Biochemist: The target is a HIRAN domain-containing protein from Pseudomonas.

Target sequence: MEDDNEYAAVYQLTVKGTGFNNSDGTSRASLIQRFVQDGMDVFLVPEPHNAHDPNAIAVYIEVKRWFFFGPYRYQIGYVSERWAKSFAKRFAAGGTIVEAYVRSHHAPEDQTFPRVSIEAVASWALRQKKRAGVDAD

Starting binder sequence: SREAFERLKAKVERAKENGADKDELLRLFRELRRIAREEAERRERARREGREPEGGPTAEELLEVFGQIRDLFRQHQRNLEKANAAQ

Modelled complex:
């Protein structure tokens, strides 16, 4: 309401890389089979120091295992390269992902690459002409 | 519930007709998310008990309403861009 220089956008995104292991050896497919539920929060975490892709955006879930240990975050994949590149420009302009959640998933035991679809809302900066130095007629 | 889903659909239809600002569109998104989460929990309970879930919106219905809400966000962005360009 008070943010005249911002607008919201929503996305339906497919989580990529769900059939690979995390760097610690943890199976993403197993994590999805065990813990992902429709409606669950997901967290989109940029990896600016990722040597393979500095635009990479990891997708995490948060799992409460025992109440006295607190929740753990597990990576289940990545945002696609094309969306991550698009979002990187928006993040550089001051935009953020406001929230995201699992819309649907399909992860039977024989699925090498489980399918996870998420819905996300972002708050993006409105395009600023005075920074570009070129007037749009 | 089905009642909450039908109320959301009515709000979305009104937003299509009248337009909606960023805050209203965020409320619609969050309402859809809440309904989807509640329905997923209902389906899980029914599955554990060996029953079919009844009376709630289907996954297809939820996805269709998401698409409608996404279109409203896109229209709002276009409206803001037009207003900004006119200045």
């Amino acid at each position: 309401m008070e943010d005249d220089n911002e607008y919201a956008a929503v996305y339906q995104l497919t989580v990529k890389g769900t059939g690979f292991n995390n760097s610690d050896g943890t199976s993403r497919a197993s994590l999805i089979q065990r813990f992902v539920q429709d409606g669950m929060d997901v967290f989109l975490v940029p990896e600016p120091h990722n040597a393979h892709d500095p635009n990479a955006i990891a997708v995490y879930i948060e799992v409460k295992r025992w109440f006295f240990f607190g929740p753990y975050r597990y990576q289940i994949g990545y945002v696609s390269e094309r969306w991550a590149k698009s979002f990187a420009k928006r993040f550089a302009a001051g935009g953020t992902i406001v929230e995201a959640y699992v819309r649907s998933h399909h992860a039977p035991e024989d699925q090498t690459f489980p399918r996870v679809s998420i819905e996300a809302v972002a708050s993006w900066a409105l395009r600023q002409k005075k920074r570009a130095g070129v007037d749009a007629d | 519930s089905r009642e909450a889903f039908e109320r959301l659909k009515a709000k979305v239809e009104r937003a299509k007709e009248n337009g909606a600002d960023k805050d209203e569109l965020l409320r619609l998104f969050r309402e859809l998310r809440r309904i989807a989460r509640e329905e997923a929990e209902r389906r899980e309970r029914a599955r554990r008990e060996g029953r079919e879930p009844e009376g709630g919106p289907t996954a297809e219905e939820l996805l269709e309403v998401f698409g409608q809400i996404r279109d409203l966000f896109r229209q709002h962005q276009r409206n803001l861009e037009k207003a900004n360009a006119a200045q």

Structural biologist: All the structures and binding effects we discuss are computed predictions, not measurements.

Biochemist: The first variant has asparagine in place of Asp23 in the binder's helix 2, and lysine in place of Gln77 in helix 3. Asp23 has no lasting target contact, while Gln77 rests against the target's Tyr7. Hypothetically, would this make binding worse or better?

Structural biologist: Better, by prediction, so this becomes the parent sequence. Asn23 also lacks a steady partner, and Lys77 keeps the Tyr7 contact despite lying near the target's positive Arg90. These contacts don't explain the gain, and neither replacement can take the credit alone.

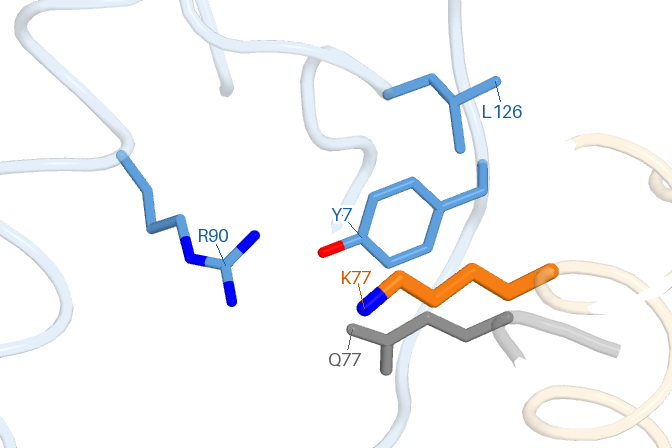
Lysine (orange) in place of the binder's Gln77 (gray), with target residues Tyr7, Arg90 and Leu126 in blue. Only one of the repeated predictions is pictured each time, with dashes for its possible hydrogen bonds; the discussion ignores those that don't recur across predictions.

Biochemist: Say we engineer glutamate in place of Ala59 and isoleucine in place of Lys77, both in helix 3. Ala59 grazes the target's Arg103, and Lys77 lies against its Tyr7. Gain, loss, or no real change?

Structural biologist: A large predicted loss, with no reliable placement of the binder. Losing a polar side chain at 77 may contribute, but the two effects can't be separated here.

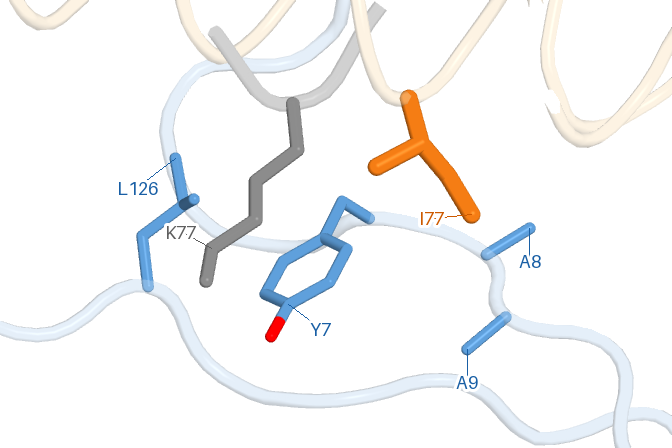
Isoleucine in place of the binder's Lys77, with target residues Tyr7, Ala8, Ala9 and Leu126.

Biochemist: I need a binder at least as good as the parent sequence. Its Leu80, in helix 3, touches the target's Asp4 and Tyr7. Does lysine there clear that bar?

Structural biologist: No, it is predicted to fall short. Lys80 forms a salt bridge with the target's Glu2, hydrogen-bonds to the backbone of its Asp3, and touches its Asp4 and Leu126. The Tyr7 contact disappears, and the new polar contacts may not repay that lost packing.

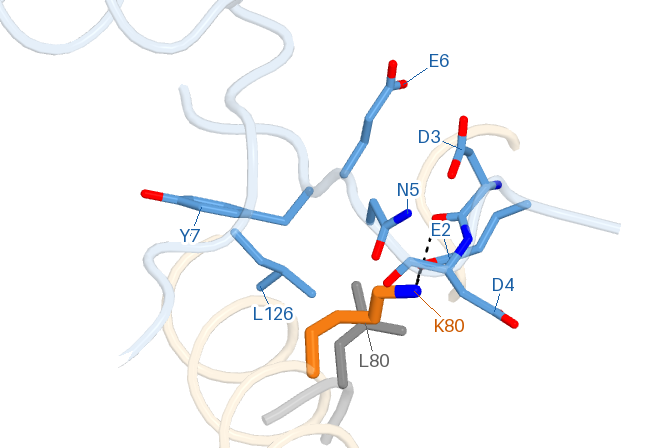
Lysine in place of the binder's Leu80, with target residues Glu2, Asp3, Asp4, Tyr7 and Leu126.

Biochemist: The binder's His76, in helix 3, hydrogen-bonds to the target's Glu2. Up, down, or flat: how does tyrosine in its place affect binding?

Structural biologist: Sharply down in the prediction, which yields no trustworthy complex. The longer tyrosine may not fit where histidine makes its hydrogen bond.

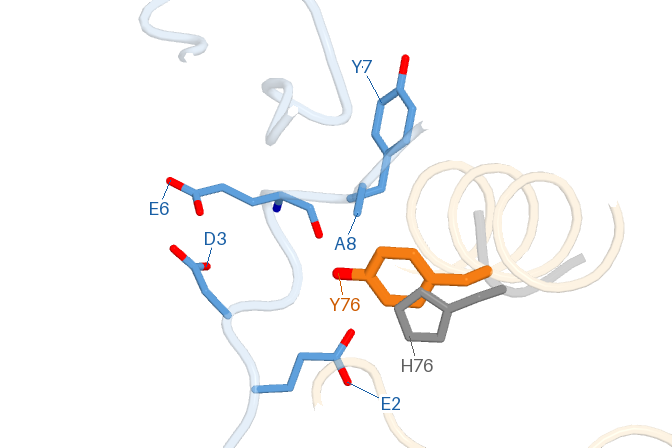
Tyrosine in place of the binder's His76, with target residues Glu2, Glu6 and Tyr7.

Biochemist: Arg33, in the binder's helix 2, forms salt bridges with the target's Asp41 and Glu99, hydrogen-bonds to its Gly39 backbone and leans on its Tyr101. Does serine in place of Arg33 improve binding?

Structural biologist: No, predicted binding is far worse, and the binder's position becomes uncertain. Serine is short and uncharged, so it presumably cannot span that acidic patch as arginine does.

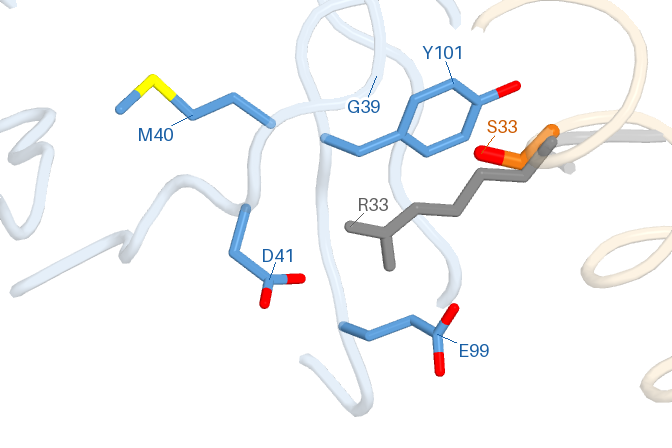
Serine in place of the binder's Arg33, with target residues Gly39, Asp41, Glu99 and Tyr101.

Biochemist: I'm thinking about tyrosine in place of the binder's Leu80, which sits against the target's Asp4 and Tyr7. Worth it?

Structural biologist: Probably not; binding is predicted to fall steeply. No dependable arrangement emerges, perhaps because a broad, rigid ring fits poorly in the space leucine occupies.

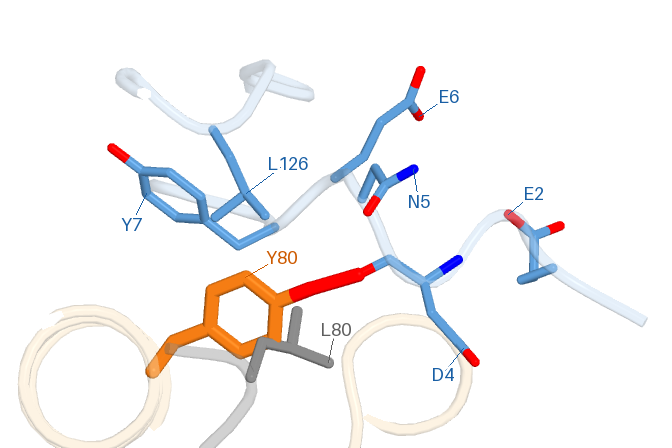
Tyrosine in place of the binder's Leu80, with target residues Asp4, Tyr7 and Leu126.

Biochemist: Would a smaller ring, histidine in place of Leu80, make binding worse or better beside the target's Asp4 and Tyr7?

Structural biologist: Much worse, as modelled, again without a convincing complex. With lysine and tyrosine also losing ground, the position seems to prefer leucine's nonpolar, branched shape.

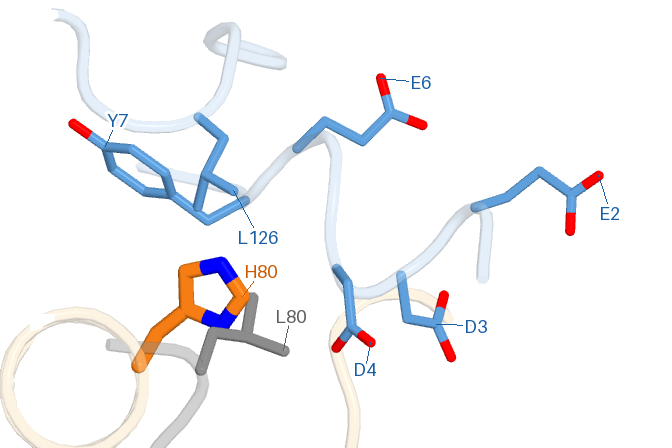
Histidine in place of the binder's Leu80, with target residues Asp4, Tyr7 and Leu126.

Biochemist: Say we put arginine in place of Phe29 and isoleucine in place of Leu80. Phe29, in helix 2, covers the target's Val10, Glu99, Tyr101, Glu119, Ala120 and Val121, while Leu80 meets its Asp4 and Tyr7. Gain, loss, or no real change?

Structural biologist: A predicted loss, with the binder docking differently. Arg29 touches the target's Tyr101 and hydrogen-bonds to its Gly39 backbone, while Ile80 has no consistent contact. Removing the ring from the target's valines is a plausible cost, though either replacement could be responsible.

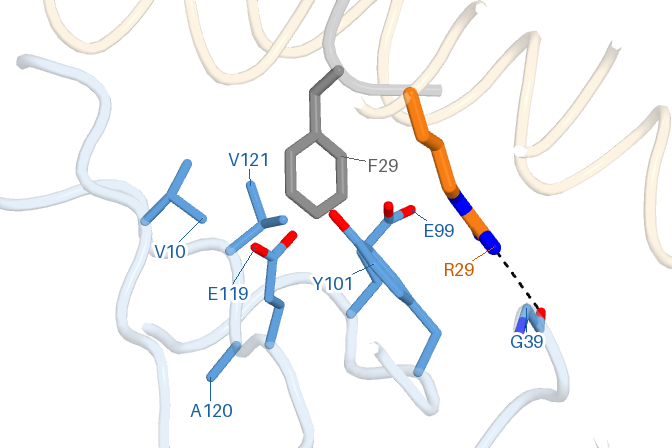
Arginine in place of the binder's Phe29, with target residues Val10, Gly39, Tyr101 and Val121.

Biochemist: The binder's Phe66, in helix 3, contacts the target's Val10, Gln12 and Glu119. Is a variant with lysine in its place at least as good as the parent sequence?

Structural biologist: Yes, it is predicted to surpass it, and becomes the new parent sequence. Lys66 forms a salt bridge with the target's Glu119, although its positive Arg103 is close. The binder also shifts: its Lys22 gains packing against the target's Glu6 and Tyr7, and its His76 against that same Tyr7. Meanwhile, binder Leu26 leaves target Val121, and binder Phe29 leaves target Glu99 and Glu119. The gain may come from the charge pair, the new seating, or both.

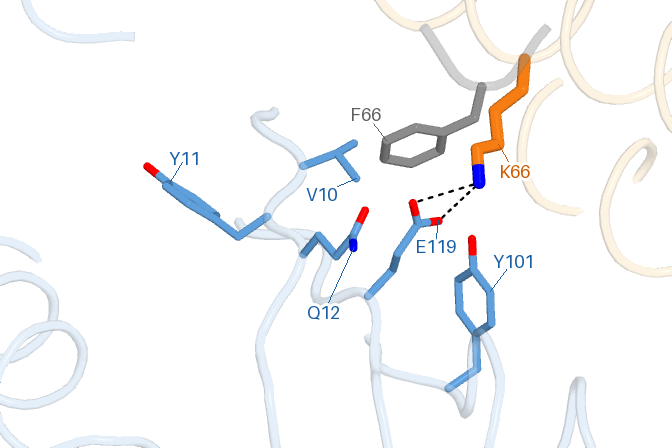
Lysine in place of the binder's Phe66, with target residues Val10, Gln12 and Glu119.

Biochemist: With the binder's His76 now against the target's Tyr7, does asparagine in its place send binding up, down, or leave it flat?

Structural biologist: Far down, according to the prediction, with no settled binding geometry. Since tyrosine also fares badly, neither polarity nor a ring alone seems enough; histidine's compact combination of both may matter.

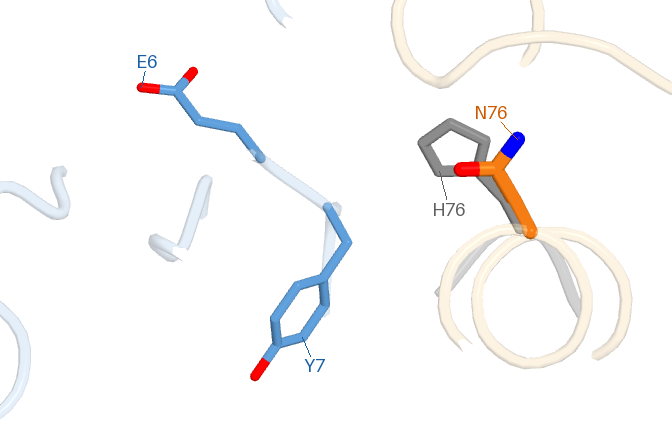
Asparagine in place of the binder's His76, with target residues Glu6 and Tyr7.

Biochemist: In this parent sequence, Asn23 hydrogen-bonds to the target's Asp3. Does lysine in place of Asn23 improve binding?

Structural biologist: No, computed binding is much worse, and the binder can't be placed reliably. The hydrogen bond may be lost, but lysine near an aspartate looks attractive on charge alone, so the contacts don't readily explain so large a drop.

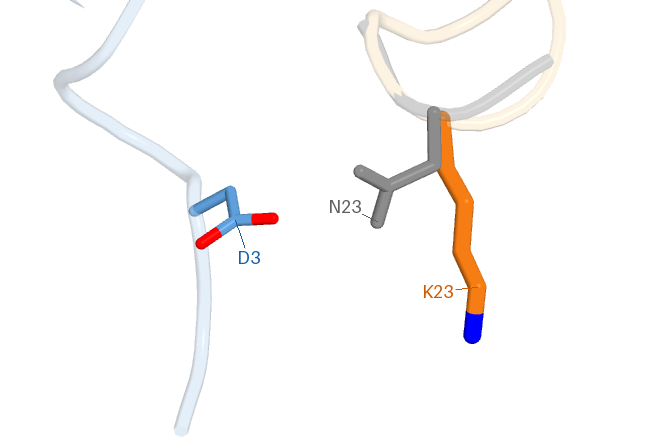
Lysine in place of the binder's Asn23, with target residue Asp3.

Biochemist: What about methionine in place of Phe73, in the binder's helix 3? The ring rests on the target's Ala8 and Val10. Worth it?

Structural biologist: Probably, yes. A gain is predicted, and Met73 joins the parent sequence. It touches the same target residues, while binder Leu26 now reaches target Ala8 and binder Lys77 again lies near target Arg90. Flexible methionine may mould to these small nonpolar side chains better than a rigid ring does.

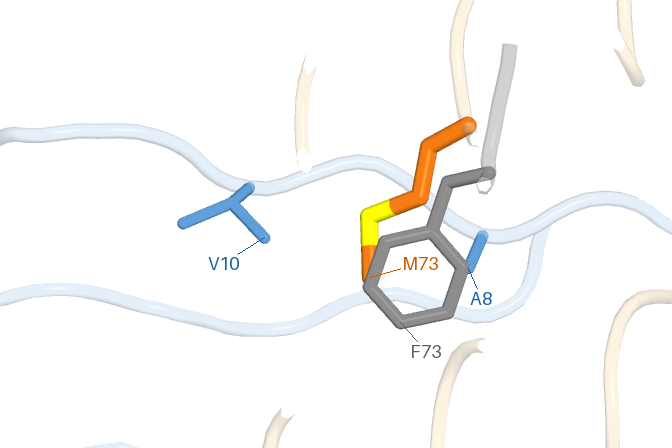
Methionine in place of the binder's Phe73, with target residues Ala8 and Val10.

Biochemist: The binder's Arg33 still engages the target's Gly39, Asp41, Glu99 and Tyr101. Hypothetically, would phenylalanine in its place be worse or better?

Structural biologist: Far worse in the prediction, leaving no credible docking. Phenylalanine could in principle lie against the tyrosine, but it cannot form salt bridges. Together with serine, it suggests that this site needs charge and hydrogen bonding, which bulk cannot replace.

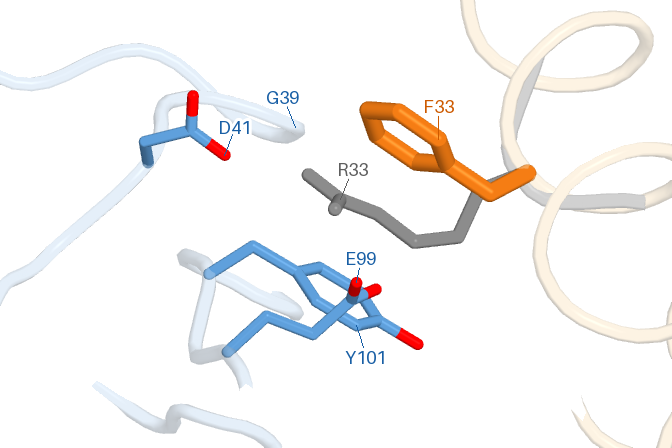
Phenylalanine in place of the binder's Arg33, with target residues Gly39, Asp41, Glu99 and Tyr101.

Biochemist: Say we engineer glutamate in place of Asn84, in the binder's helix 3, where it touches the target's Leu126. Gain, loss, or no real change?

Structural biologist: No real change is expected, so the parent sequence keeps Asn84. Glu84 touches the same leucine and gains no salt bridge, which suggests that this loop contact is indifferent to the added charge.

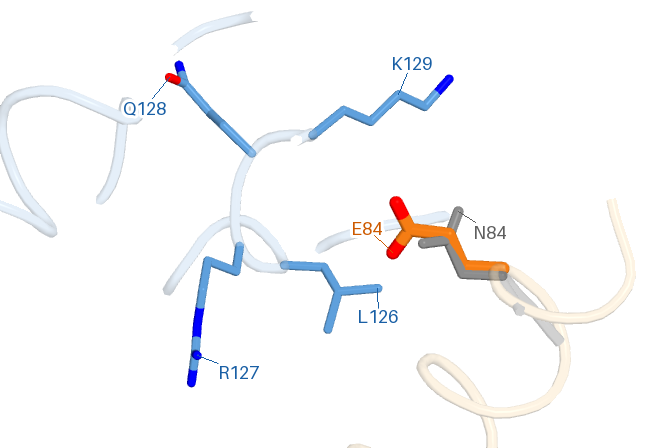
Glutamate in place of the binder's Asn84, with target residues Leu126, Arg127, Gln128 and Lys129.

Biochemist: Lys22, in the binder's helix 2, lies along the target's Glu6, Tyr7, Ala8 and Ser123, with a salt bridge to Glu6 and a hydrogen bond to Ser123. I need to at least match the parent sequence. Does leucine in place of Lys22 clear that bar?

Structural biologist: No, it is predicted to fall far short, with no well-defined complex. Leucine offers nonpolar packing but lacks the charged tip, so losing both polar interactions is the likely cost.

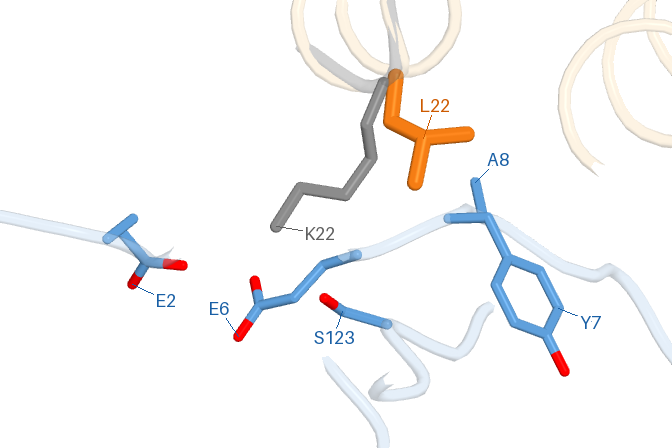
Leucine in place of the binder's Lys22, with target residues Glu6, Tyr7, Ala8 and Ser123.

Biochemist: The binder's Lys77 rests on the target's Tyr7, near the like charge of its Arg90. Up, down, or flat with leucine in its place?

Structural biologist: Steeply down, as computed, and the binding arrangement is unresolved. Any relief from repulsion seems outweighed, perhaps because this position needs a flexible chain with a polar end, as both lysine and the original glutamine have.

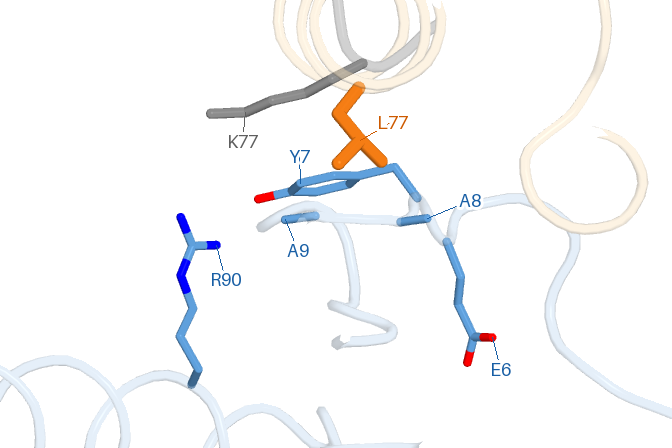
Leucine in place of the binder's Lys77, with target residues Tyr7, Ala8 and Arg90.

Biochemist: Does phenylalanine in place of Lys77, beside the same target Tyr7 and Arg90, improve binding?

Structural biologist: No, predicted binding is far worse, with no reliable structure for the pair. A ring might seem suited to both neighbours, but the result fits the apparent preference for a flexible, polar side chain.

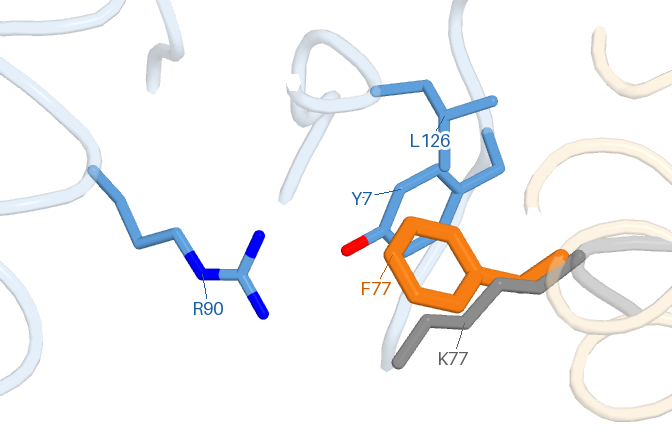
Phenylalanine in place of the binder's Lys77, with target residues Tyr7, Arg90 and Leu126.

Biochemist: Which variant ranks best overall?

Structural biologist: The one with asparagine in place of Asp23, lysine in place of Phe66, methionine in place of Phe73 and lysine in place of Gln77. Its predicted binding is far better than the starting binder's, and its interface is modelled with confidence.

Its sequence: SREAFERLKAKVERAKENGADKNELLRLFRELRRIAREEAERRERARREGREPEGGPTAEELLEVKGQIRDLMRQHKRNLEKANAAQ

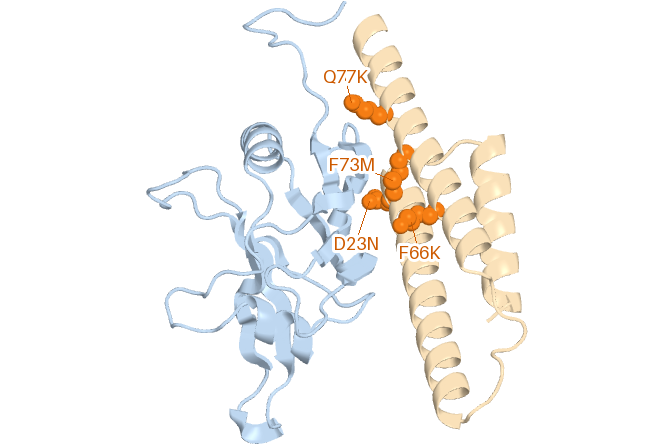
The whole final complex, with the target pale blue, the binder pale orange and the side chains that differ from the start as orange spheres.

Biochemist: So what does this target want from a binder?

Structural biologist: The predictions favor nonpolar packing on the target's strands, bordered by well-placed positive charges. The binder's Phe29 covers target Val10, Tyr101 and Val121, though no variant isolates its contribution. At binder position 73, flexible methionine is preferred to phenylalanine against target Ala8 and Val10.

Around that patch, the favored binder residues are Lys22 for target Glu6 and Ser123, Arg33 for target Asp41 and Glu99, and Lys66 for target Glu119. The binder's Arg30 and Arg37 add modelled salt bridges, and its Arg70 hydrogen-bonds to the target's Val10 backbone, but none of these is varied. Near the target's Tyr7 and the loop before it, the predictions favor histidine at binder position 76, a long polar side chain at 77 and leucine at 80. Position 84 accepts asparagine or glutamate.

They argue against removing the binder's positive charge at 22 or 33, tyrosine or asparagine at 76, nonpolar residues at 77, and rings at 80. Nor does a nearby acid guarantee that positive charge helps: lysine at binder position 23 or 80 lowers predicted binding despite the target's acidic loop alongside.